Side-chain replacements in a minibinder against an HPt domain-containing protein

The target is an HPt domain-containing protein from Cytophagales.

Target sequence: MADKELIDLNQVRKIAYQDPDFTKEILNISIQEIPKITREIKTALEKKDSEASKQAVHKIKPTFYTLGSDHFGDLAKKVQDHLADGGELDSVIGEIEEIIAIEPVIIEEIKKKLTLLQGI

Starting binder sequence: MRRRQSREERRRLARARVEVIIFLMHYLQDLKESGGSKEKIRRVLKLIRRYFRELKEGGVFDEEFIRLLRKFQ

The two are predicted to dock like this:
Amino acid sequence: MADKELIDLNQVRKIAYQDPDFTKEILNISIQEIPKITREIKTALEKKDSEASKQAVHKIKPTFYTLGSDHFGDLAKKVQDHLADGGELDSVIGEIEEIIAIEPVIIEEIKKKLTLLQGI
Amino acid sequence: MRRRQSREERRRLARARVEVIIFLMHYLQDLKESGGSKEKIRRVLKLIRRYFRELKEGGVFDEEFIRLLRKFQ
């Protein structure tokens, strides 16, 4: 797990039509959105609110896929689908905590990619 | 110079761009709620329309895509 790139910059460039300004914009939006959504996830889990947890995880899923972070996108999808099927929140706490825990790491990786792009 | 692309590769790229649309729609909602600049809102809308046009012209249509987009009305 630790070996995989959290962000696939080539994927981000491809989905951004190779536009460097748009690539940077996607990364900047992600820096703003990930902490906000992670806070929502934390709050929903603290309240043991299955519907709120589902909605918050649903919101972060497209951000992961947009960044090419397919492992965390798939993890978010697994949690979302489980809760949508009426599954118990306790069954996916570990997965939700993985999503929460990656926030500082993925933010740092996004900042690294932005620094690389600013050299152009 | 043209390259052959599989239909599966085109569908994969289209699905990735559906996720970008949803990502941008969440951000757009956030901008509207926080009183974000009209210029930023207009740029995000222009990007969303660009993605939607490409998906439509590419002929790849996903029932999951339609259902996900309805959540942002």

Every structure and every statement about binding here comes from prediction, not measurement.

The first step makes the replacement Y51->L in helix 2 of the binder, where the tyrosine touches target Y17 and F22 and hydrogen-bonds to the backbone of target I15. The calculation favors the change, and this design becomes the template, the best so far and the base for further replacements. Leucine keeps both aromatic contacts, while binder R17 takes over the backbone bond and binder A16 reaches target I15. The smaller side chain may let helix 1 settle closer.

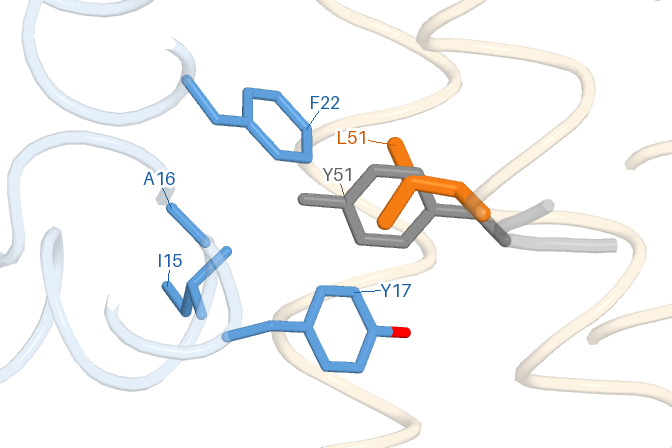
Y51->L beside target I15, A16, Y17 and F22, with the old side chain in gray, the new one in orange and target residues in blue. These views use one predicted model apiece and draw its polar contacts as dashes; the description keeps to bonds found in a majority of the models.

Next, H26->N/G58->Q alters a helix 1 histidine that rests against target K59 and a helix 2 glycine away from the interface. The pair is expected to help and joins the template. N26 only grazes target K59 and P62, and Q58 finds no lasting partner, so the contacts do not explain the gain.

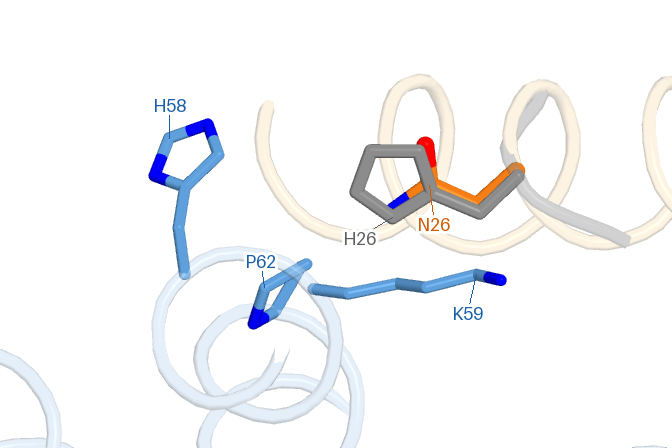
H26->N near target H58, K59 and P62.

The third step is E9->W/E19->M/Y27->S/R50->F. In the template, E9 forms a salt bridge with target K14, E19 touches target Y65, Y27 lies on target I29 and E33, and R50 meets target Y17 and pairs with target D19. This set is strongly disfavored and is dropped. The binder can no longer be placed reliably, so new contacts cannot be read. Removing two salt bridges and a broad aromatic contact at once may be too much.

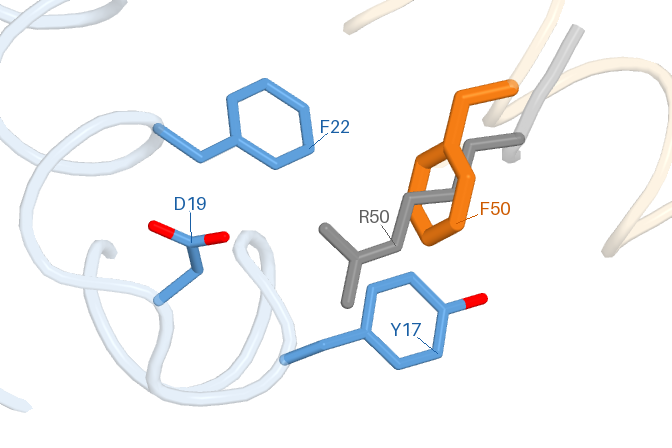
R50->F with target Y17, D19 and F22.

Y27->D/D30->H replaces the same tyrosine over target I29 and E33, along with an aspartate that pairs with target K59 but sits near the acidic target E33. The change is expected to hurt, and the template stands. D27 still reaches both partners but brings its own negative charge to target E33, while H30 touches target K36 in place of the salt bridge. Either the repulsion or the lost pairing could be responsible.

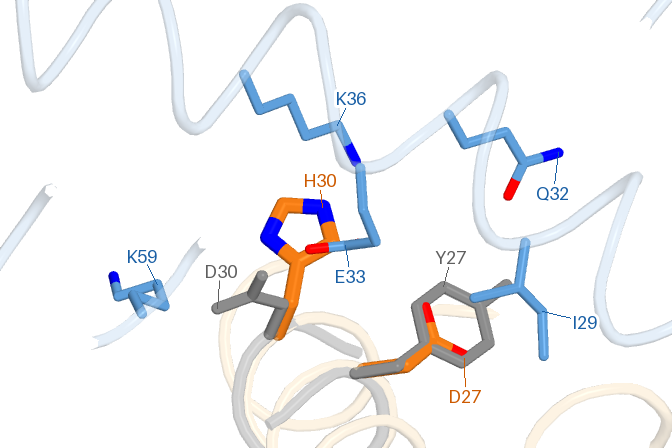
Y27->D/D30->H among target I29, Q32, E33, K36 and K59.

F23->H acts on the middle of helix 1, where the phenylalanine fills a pocket lined by target I26, I29, S30, P62, T63 and T66. The calculation disfavors it. Histidine adds hydrogen bonds to target S30 and T63 but loses target I26. The new bonds probably fail to repay the cost of burying a polar ring among largely nonpolar groups.

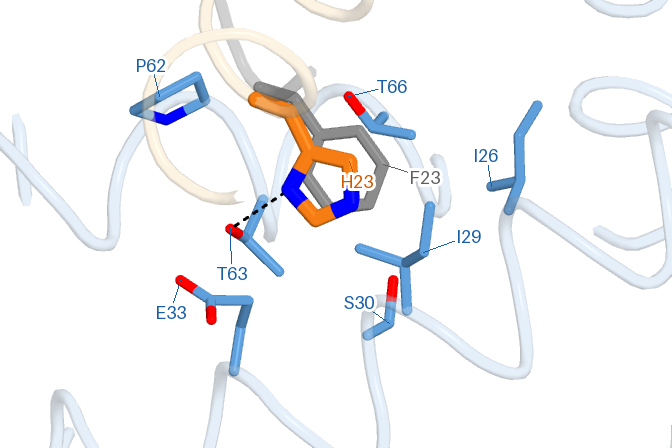
F23->H surrounded by target I26, I29, S30, P62, T63 and T66.

The sixth step, I22->R/L24->F/Y27->W/D30->Y, lies wholly in helix 1. Beforehand, I22 touches target P62, L24 brushes target I29, Y27 covers target I29 and E33, and D30 pairs with target K59. A large predicted loss follows, and none of the four is kept. The binder shifts, with F24 against target I15, F22 and I26 and W27 against target F22, E25, I26 and I29. R22 touches target H58 and P62, Y30 has no regular partner, and binder L13 leaves target K14 and I15. The added bulk seems incompatible with the original seating.

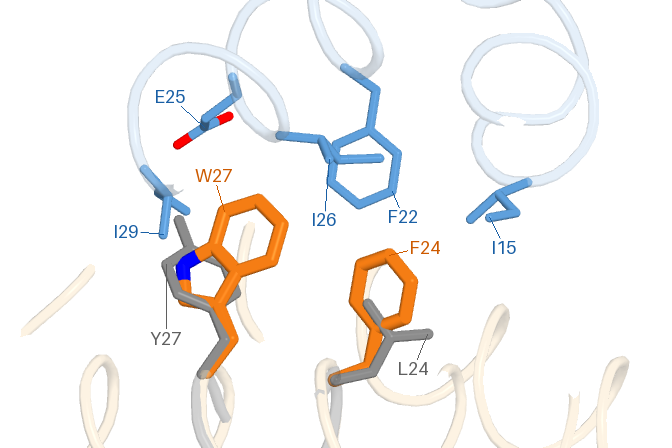
L24->F/Y27->W near target I15, F22, E25, I26 and I29, with the old binder laid onto the new pose.

V20->A/Y27->R/R50->G/E54->Y spans two helices. V20 contacts target I15 and T66, Y27 contacts target I29 and E33, and R50 and E54 both touch target Y17, with R50 also bridging to target D19. The combination is disfavored and set aside. R27 gains a salt bridge to target E33 and a hydrogen bond to target Q32, the A20 backbone bonds to target T66, and Y54 stays on target Y17. However, G50 gives up its bridge and binder R17 loses its bond to the target I15 backbone. These losses may outweigh the gains, though no single replacement can be blamed.

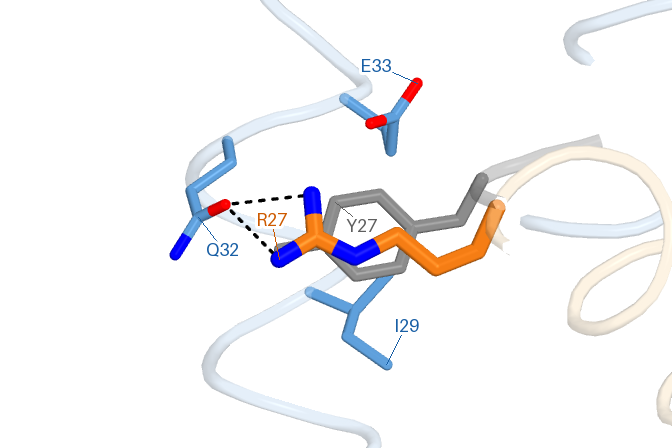
Y27->R beside target I29, Q32 and E33.

E19->I/E54->D changes two glutamates, the first touching target Y65 and the second target Y17. The calculation is essentially indifferent, so the template remains. I19 contacts target P62 as well as Y65, and D54 adds a hydrogen bond to target Y17. Neither glutamate makes a salt bridge with the target in this template, which may be why substitutes serve about as well.

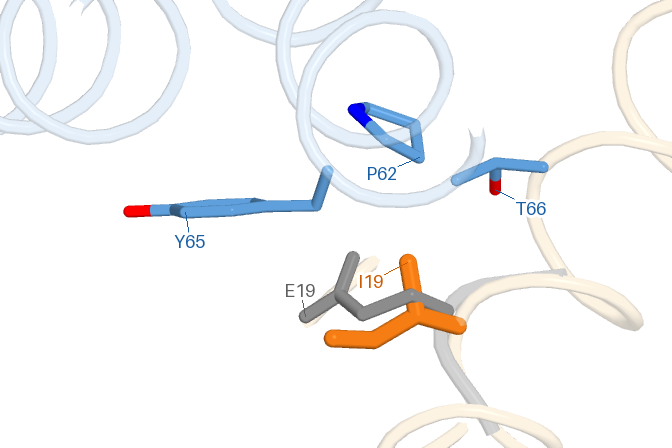
E19->I with target P62, Y65 and T66.

E9->D shortens the helix 1 side chain that pairs with target K14. Predicted binding hardly moves, and the replacement is not adopted. The aspartate makes no consistent contact, which suggests that this peripheral salt bridge contributes little.

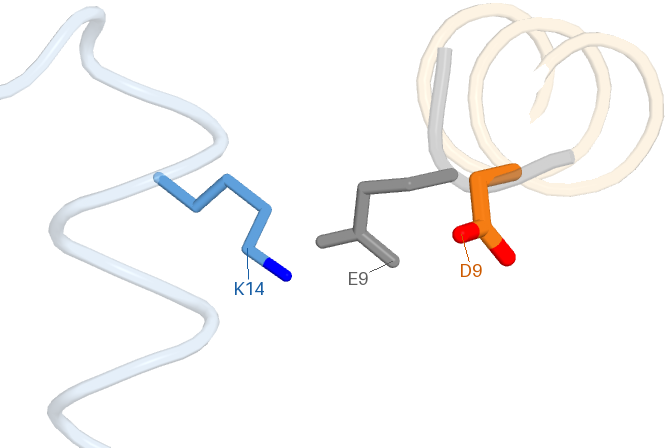
E9->D and target K14.

The tenth step is R17->N. The arginine, in helix 1, lies along target I15 and Y17 and hydrogen-bonds to the backbone of target K14 and I15. This single replacement is expected to hurt badly. Asparagine makes only a hydrogen bond to target Y17, and the bridge from binder E9 also disappears. Since that bridge appears dispensable, the likely cause is the loss of arginine's reach, which lets it cover nonpolar surface while donating bonds to backbone carbonyls.

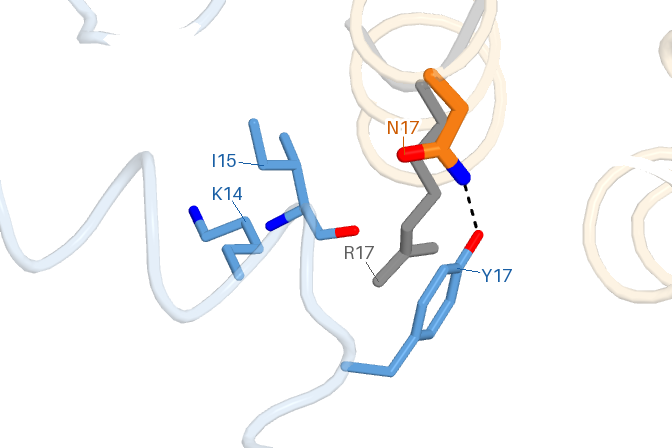
R17->N near target K14, I15 and Y17.

F23->M returns to the phenylalanine enclosed by target I26, I29, S30, P62, T63 and T66. The outcome is about neutral, and phenylalanine stays. Methionine retains only target T63 and T66, yet fares better than histidine did with more partners. Nonpolar character therefore seems to matter more here than the extent of contact.

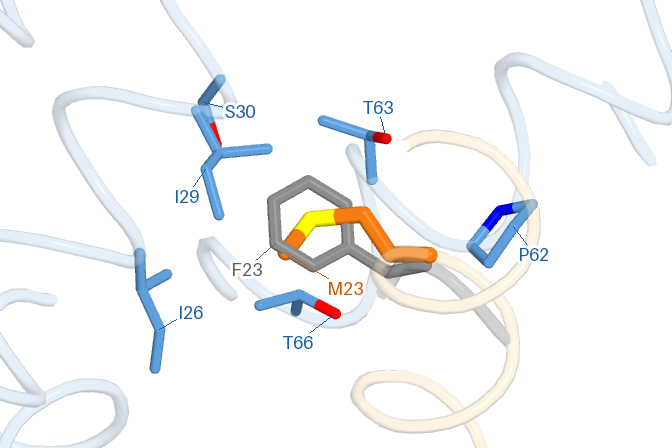
F23->M among target I26, I29, S30, P62, T63 and T66.

R17->L/E19->Q/F23->M/R50->G combines that pocket replacement with three others. In the template, R17 holds the backbone of target K14 and I15, E19 touches target Y65, and R50 engages target Y17 and D19. The calculation strongly disfavors the set. L17 touches target I15 but makes neither backbone bond, and G50 leaves the interface. Q19 and M23 both reach target P62 and T66, with Q19 also on target Y65 and M23 on target T63. Given the asparagine result, losing R17 is a plausible cause, although this step does not isolate it.

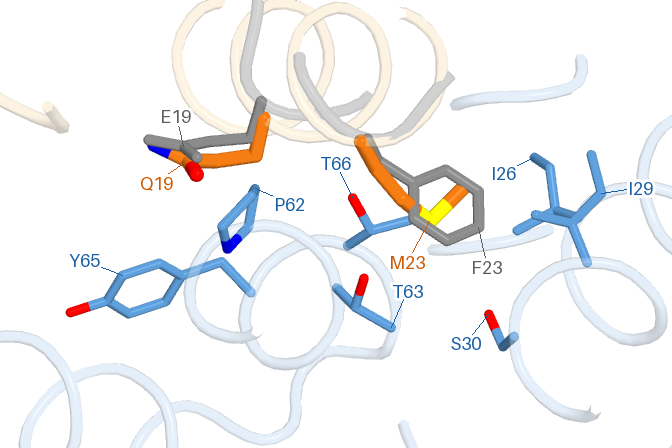
E19->Q/F23->M with target I26, I29, S30, P62, T63, Y65 and T66.

In L13->H/F23->W/N26->Q/E54->R, the outgoing residues are a leucine on target K14 and I15, the pocket phenylalanine, an asparagine skimming target K59 and P62, and a glutamate on target Y17. Together the replacements are expected to hurt considerably. W23 keeps the pocket contacts and bonds to target T63, while Q26 and R54 change little. H13 loses target I15, and binder E19 and I22 lose target Y65 and P62, respectively. The larger ring may lift the helix, or the polar histidine may loosen its hold near target I15.

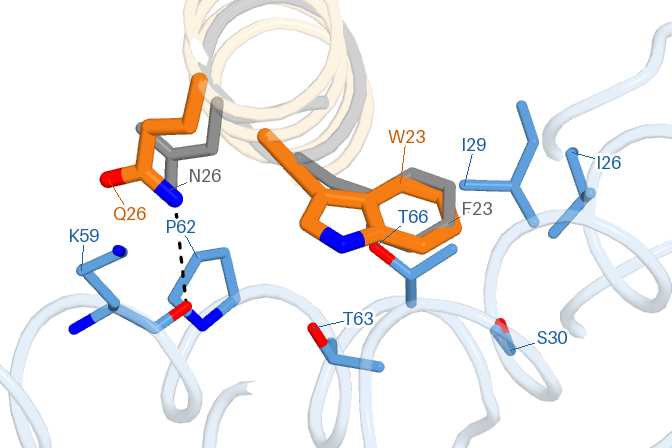
F23->W/N26->Q near target I26, I29, S30, K59, P62, T63 and T66.

The fourteenth step is V20->A/D30->S/L45->R/L47->R. V20 touches target I15 and T66, and D30 pairs with target K59 while lying close to target E33. In helix 2, L45 is off the interface and L47 rests on target F22 and E25. The calculation favors this set, and all four enter the template. R47 keeps target F22 and forms salt bridges with target D19 and E25. Binder S30 hydrogen-bonds to target E33 and K36, the A20 backbone bonds to target T66, and R45 remains unengaged.

Elsewhere, binder R12 now pairs with target D70 and binder E19 with target K61, while the bridges from binder E9 and R50 lapse and L51 leaves target F22. Better charge matching at positions 30 and 47 is a reasonable explanation, but the credit belongs to the group.

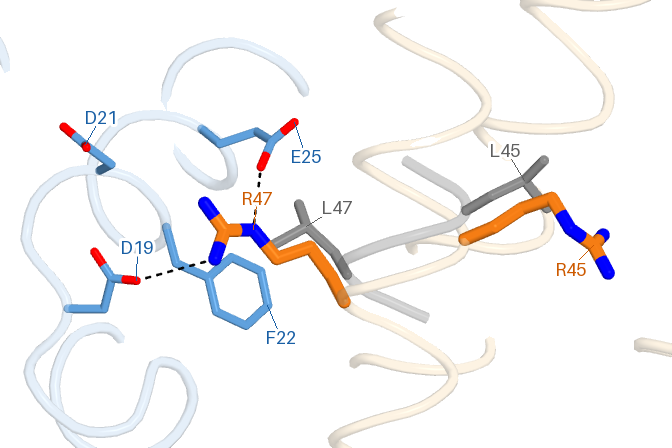
L45->R/L47->R with target D19, D21, F22 and E25.

On the new template, I22->Y enlarges a helix 1 residue that touches target P62. It is neither favored nor disfavored, and isoleucine is retained. Tyrosine keeps the proline contact, binder N26 gains a bond to the target K59 backbone, and binder E19 loses its bridge to target K61. These changes may roughly cancel.

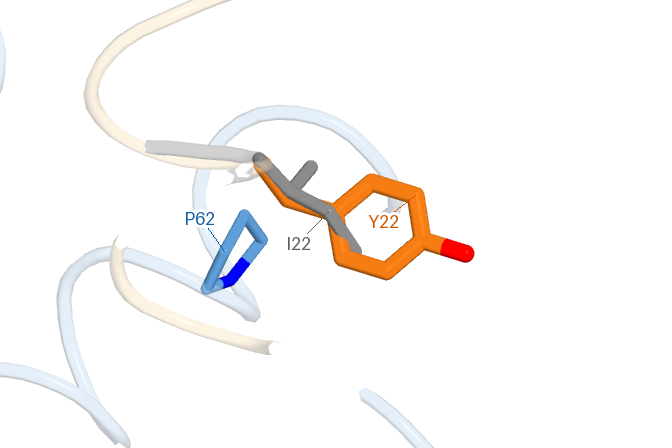
I22->Y beside target P62.

A16->L lengthens the binder alanine that sits against target I15. No appreciable effect is predicted, so the template is unchanged. Leucine reaches target Q11 as well as I15, and binder N26 again engages target K59. In exchange, binder E19 loses its bridge to target K61 and A20 its bond to target T66. The site appears to accept a larger side chain without rewarding it.

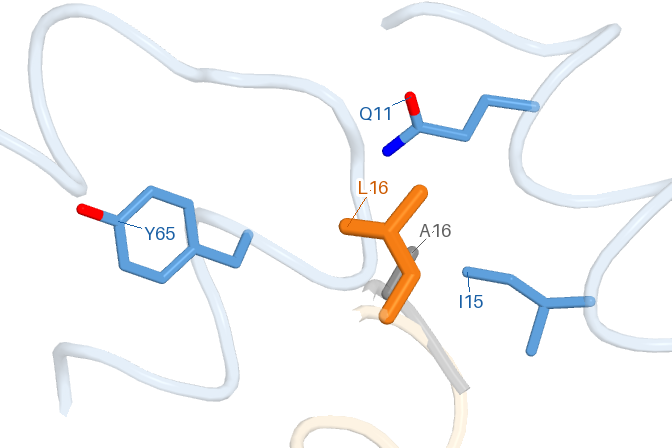
A16->L near target Q11, I15 and Y65.

L13->Q/Y27->I alters two well-separated points on helix 1, the leucine on target K14 and I15 and the tyrosine on target I29 and E33. The pair is heavily disfavored. Q13 scarcely reaches target K14, and I27 keeps only target I29. Binder R12, A16 and R17 also lose interactions with target Q11, I15 and K14, respectively. This cluster of losses suggests that L13 helps seat its part of the helix, though the smaller residue at 27 may contribute.

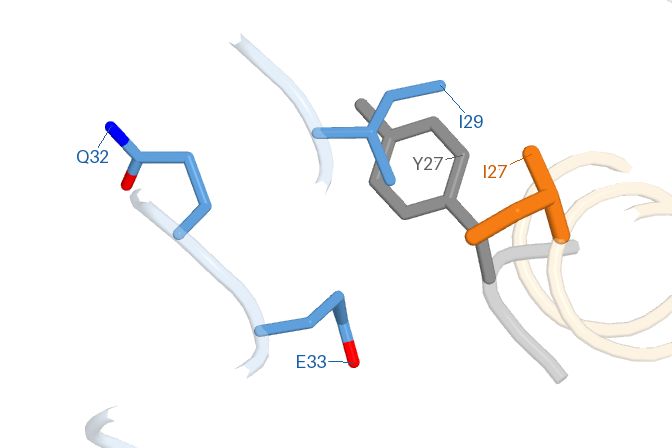
Y27->I with target I29, Q32 and E33.

E19->Q removes the charge from a glutamate that now pairs with target K61 and lies on target P62 and Y65. The replacement is expected to hurt greatly and is not kept. Glutamine touches target I15 instead, binder R12 loses its bonds to target Q11 and D70, and binder L13 loses target I15. The missing K61 bridge is unlikely to be the whole reason, because it also vanishes in two neutral steps, and an earlier template tolerated isoleucine here alongside E54->D. The wider rearrangement, including departure from target P62 and Y65, probably matters more.

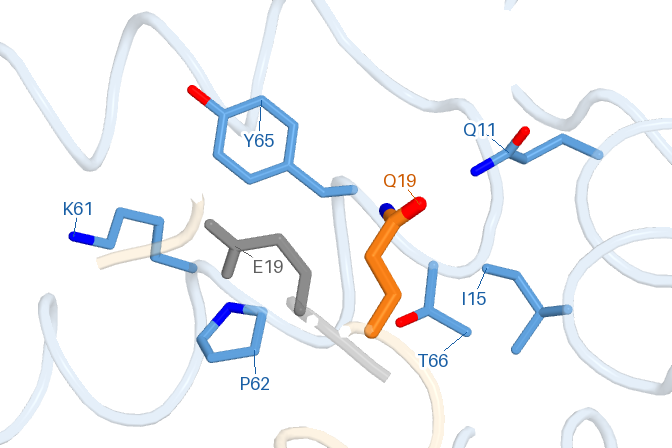
E19->Q among target Q11, I15, K61, P62, Y65 and T66.

The best design overall is the template from the fourteenth step, carrying V20->A/H26->N/D30->S/L45->R/L47->R/Y51->L/G58->Q. It is predicted to bind far better than the starting design, and its interface is modelled with confidence.

Final binder sequence: MRRRQSREERRRLARARVEAIIFLMNYLQSLKESGGSKEKIRRVRKRIRRLFRELKEQGVFDEEFIRLLRKFQ

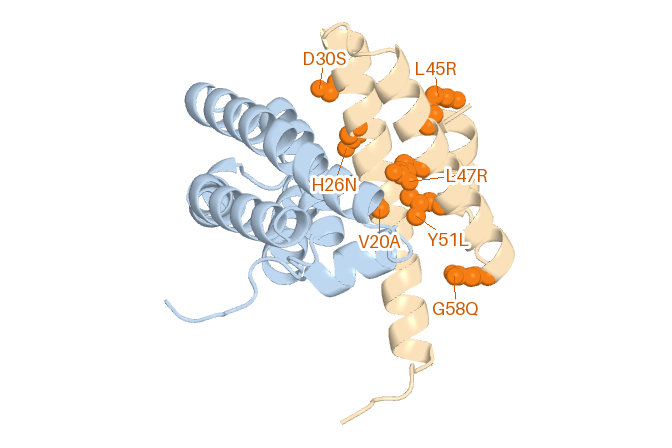
The final complex, with the target in pale blue, the binder in pale orange and the side chains that differ from the start as orange spheres.

For this target, the predictions favor a binder whose first helix carries most of the interface. Single replacements point most clearly to arginine at 17, reaching the target backbone around K14, to a nonpolar phenylalanine or methionine at 23, by target T63 and T66, and to glutamate over glutamine at 19, against target K61, P62 and Y65. Combined replacements suggest keeping leucine at 13 on target I15 and tyrosine at 27 on target I29 and E33. In helix 2, leucine is favored over tyrosine at 51, beside target Y17. Arginine at 47, between target D19 and E25, and a small neutral serine at 30, near target E33, are favored as part of a group.

Binder positions 9, 16 and 22 each tolerate the single replacement tried. The calculation disfavors shortening R17 and burying histidine at 23, as well as combinations that place an acid at 27 beside target E33, make position 13 polar or crowd helix 1 with several bulky residues. Extra hydrogen bonds alone are not expected to help when they come at the expense of these anchoring contacts.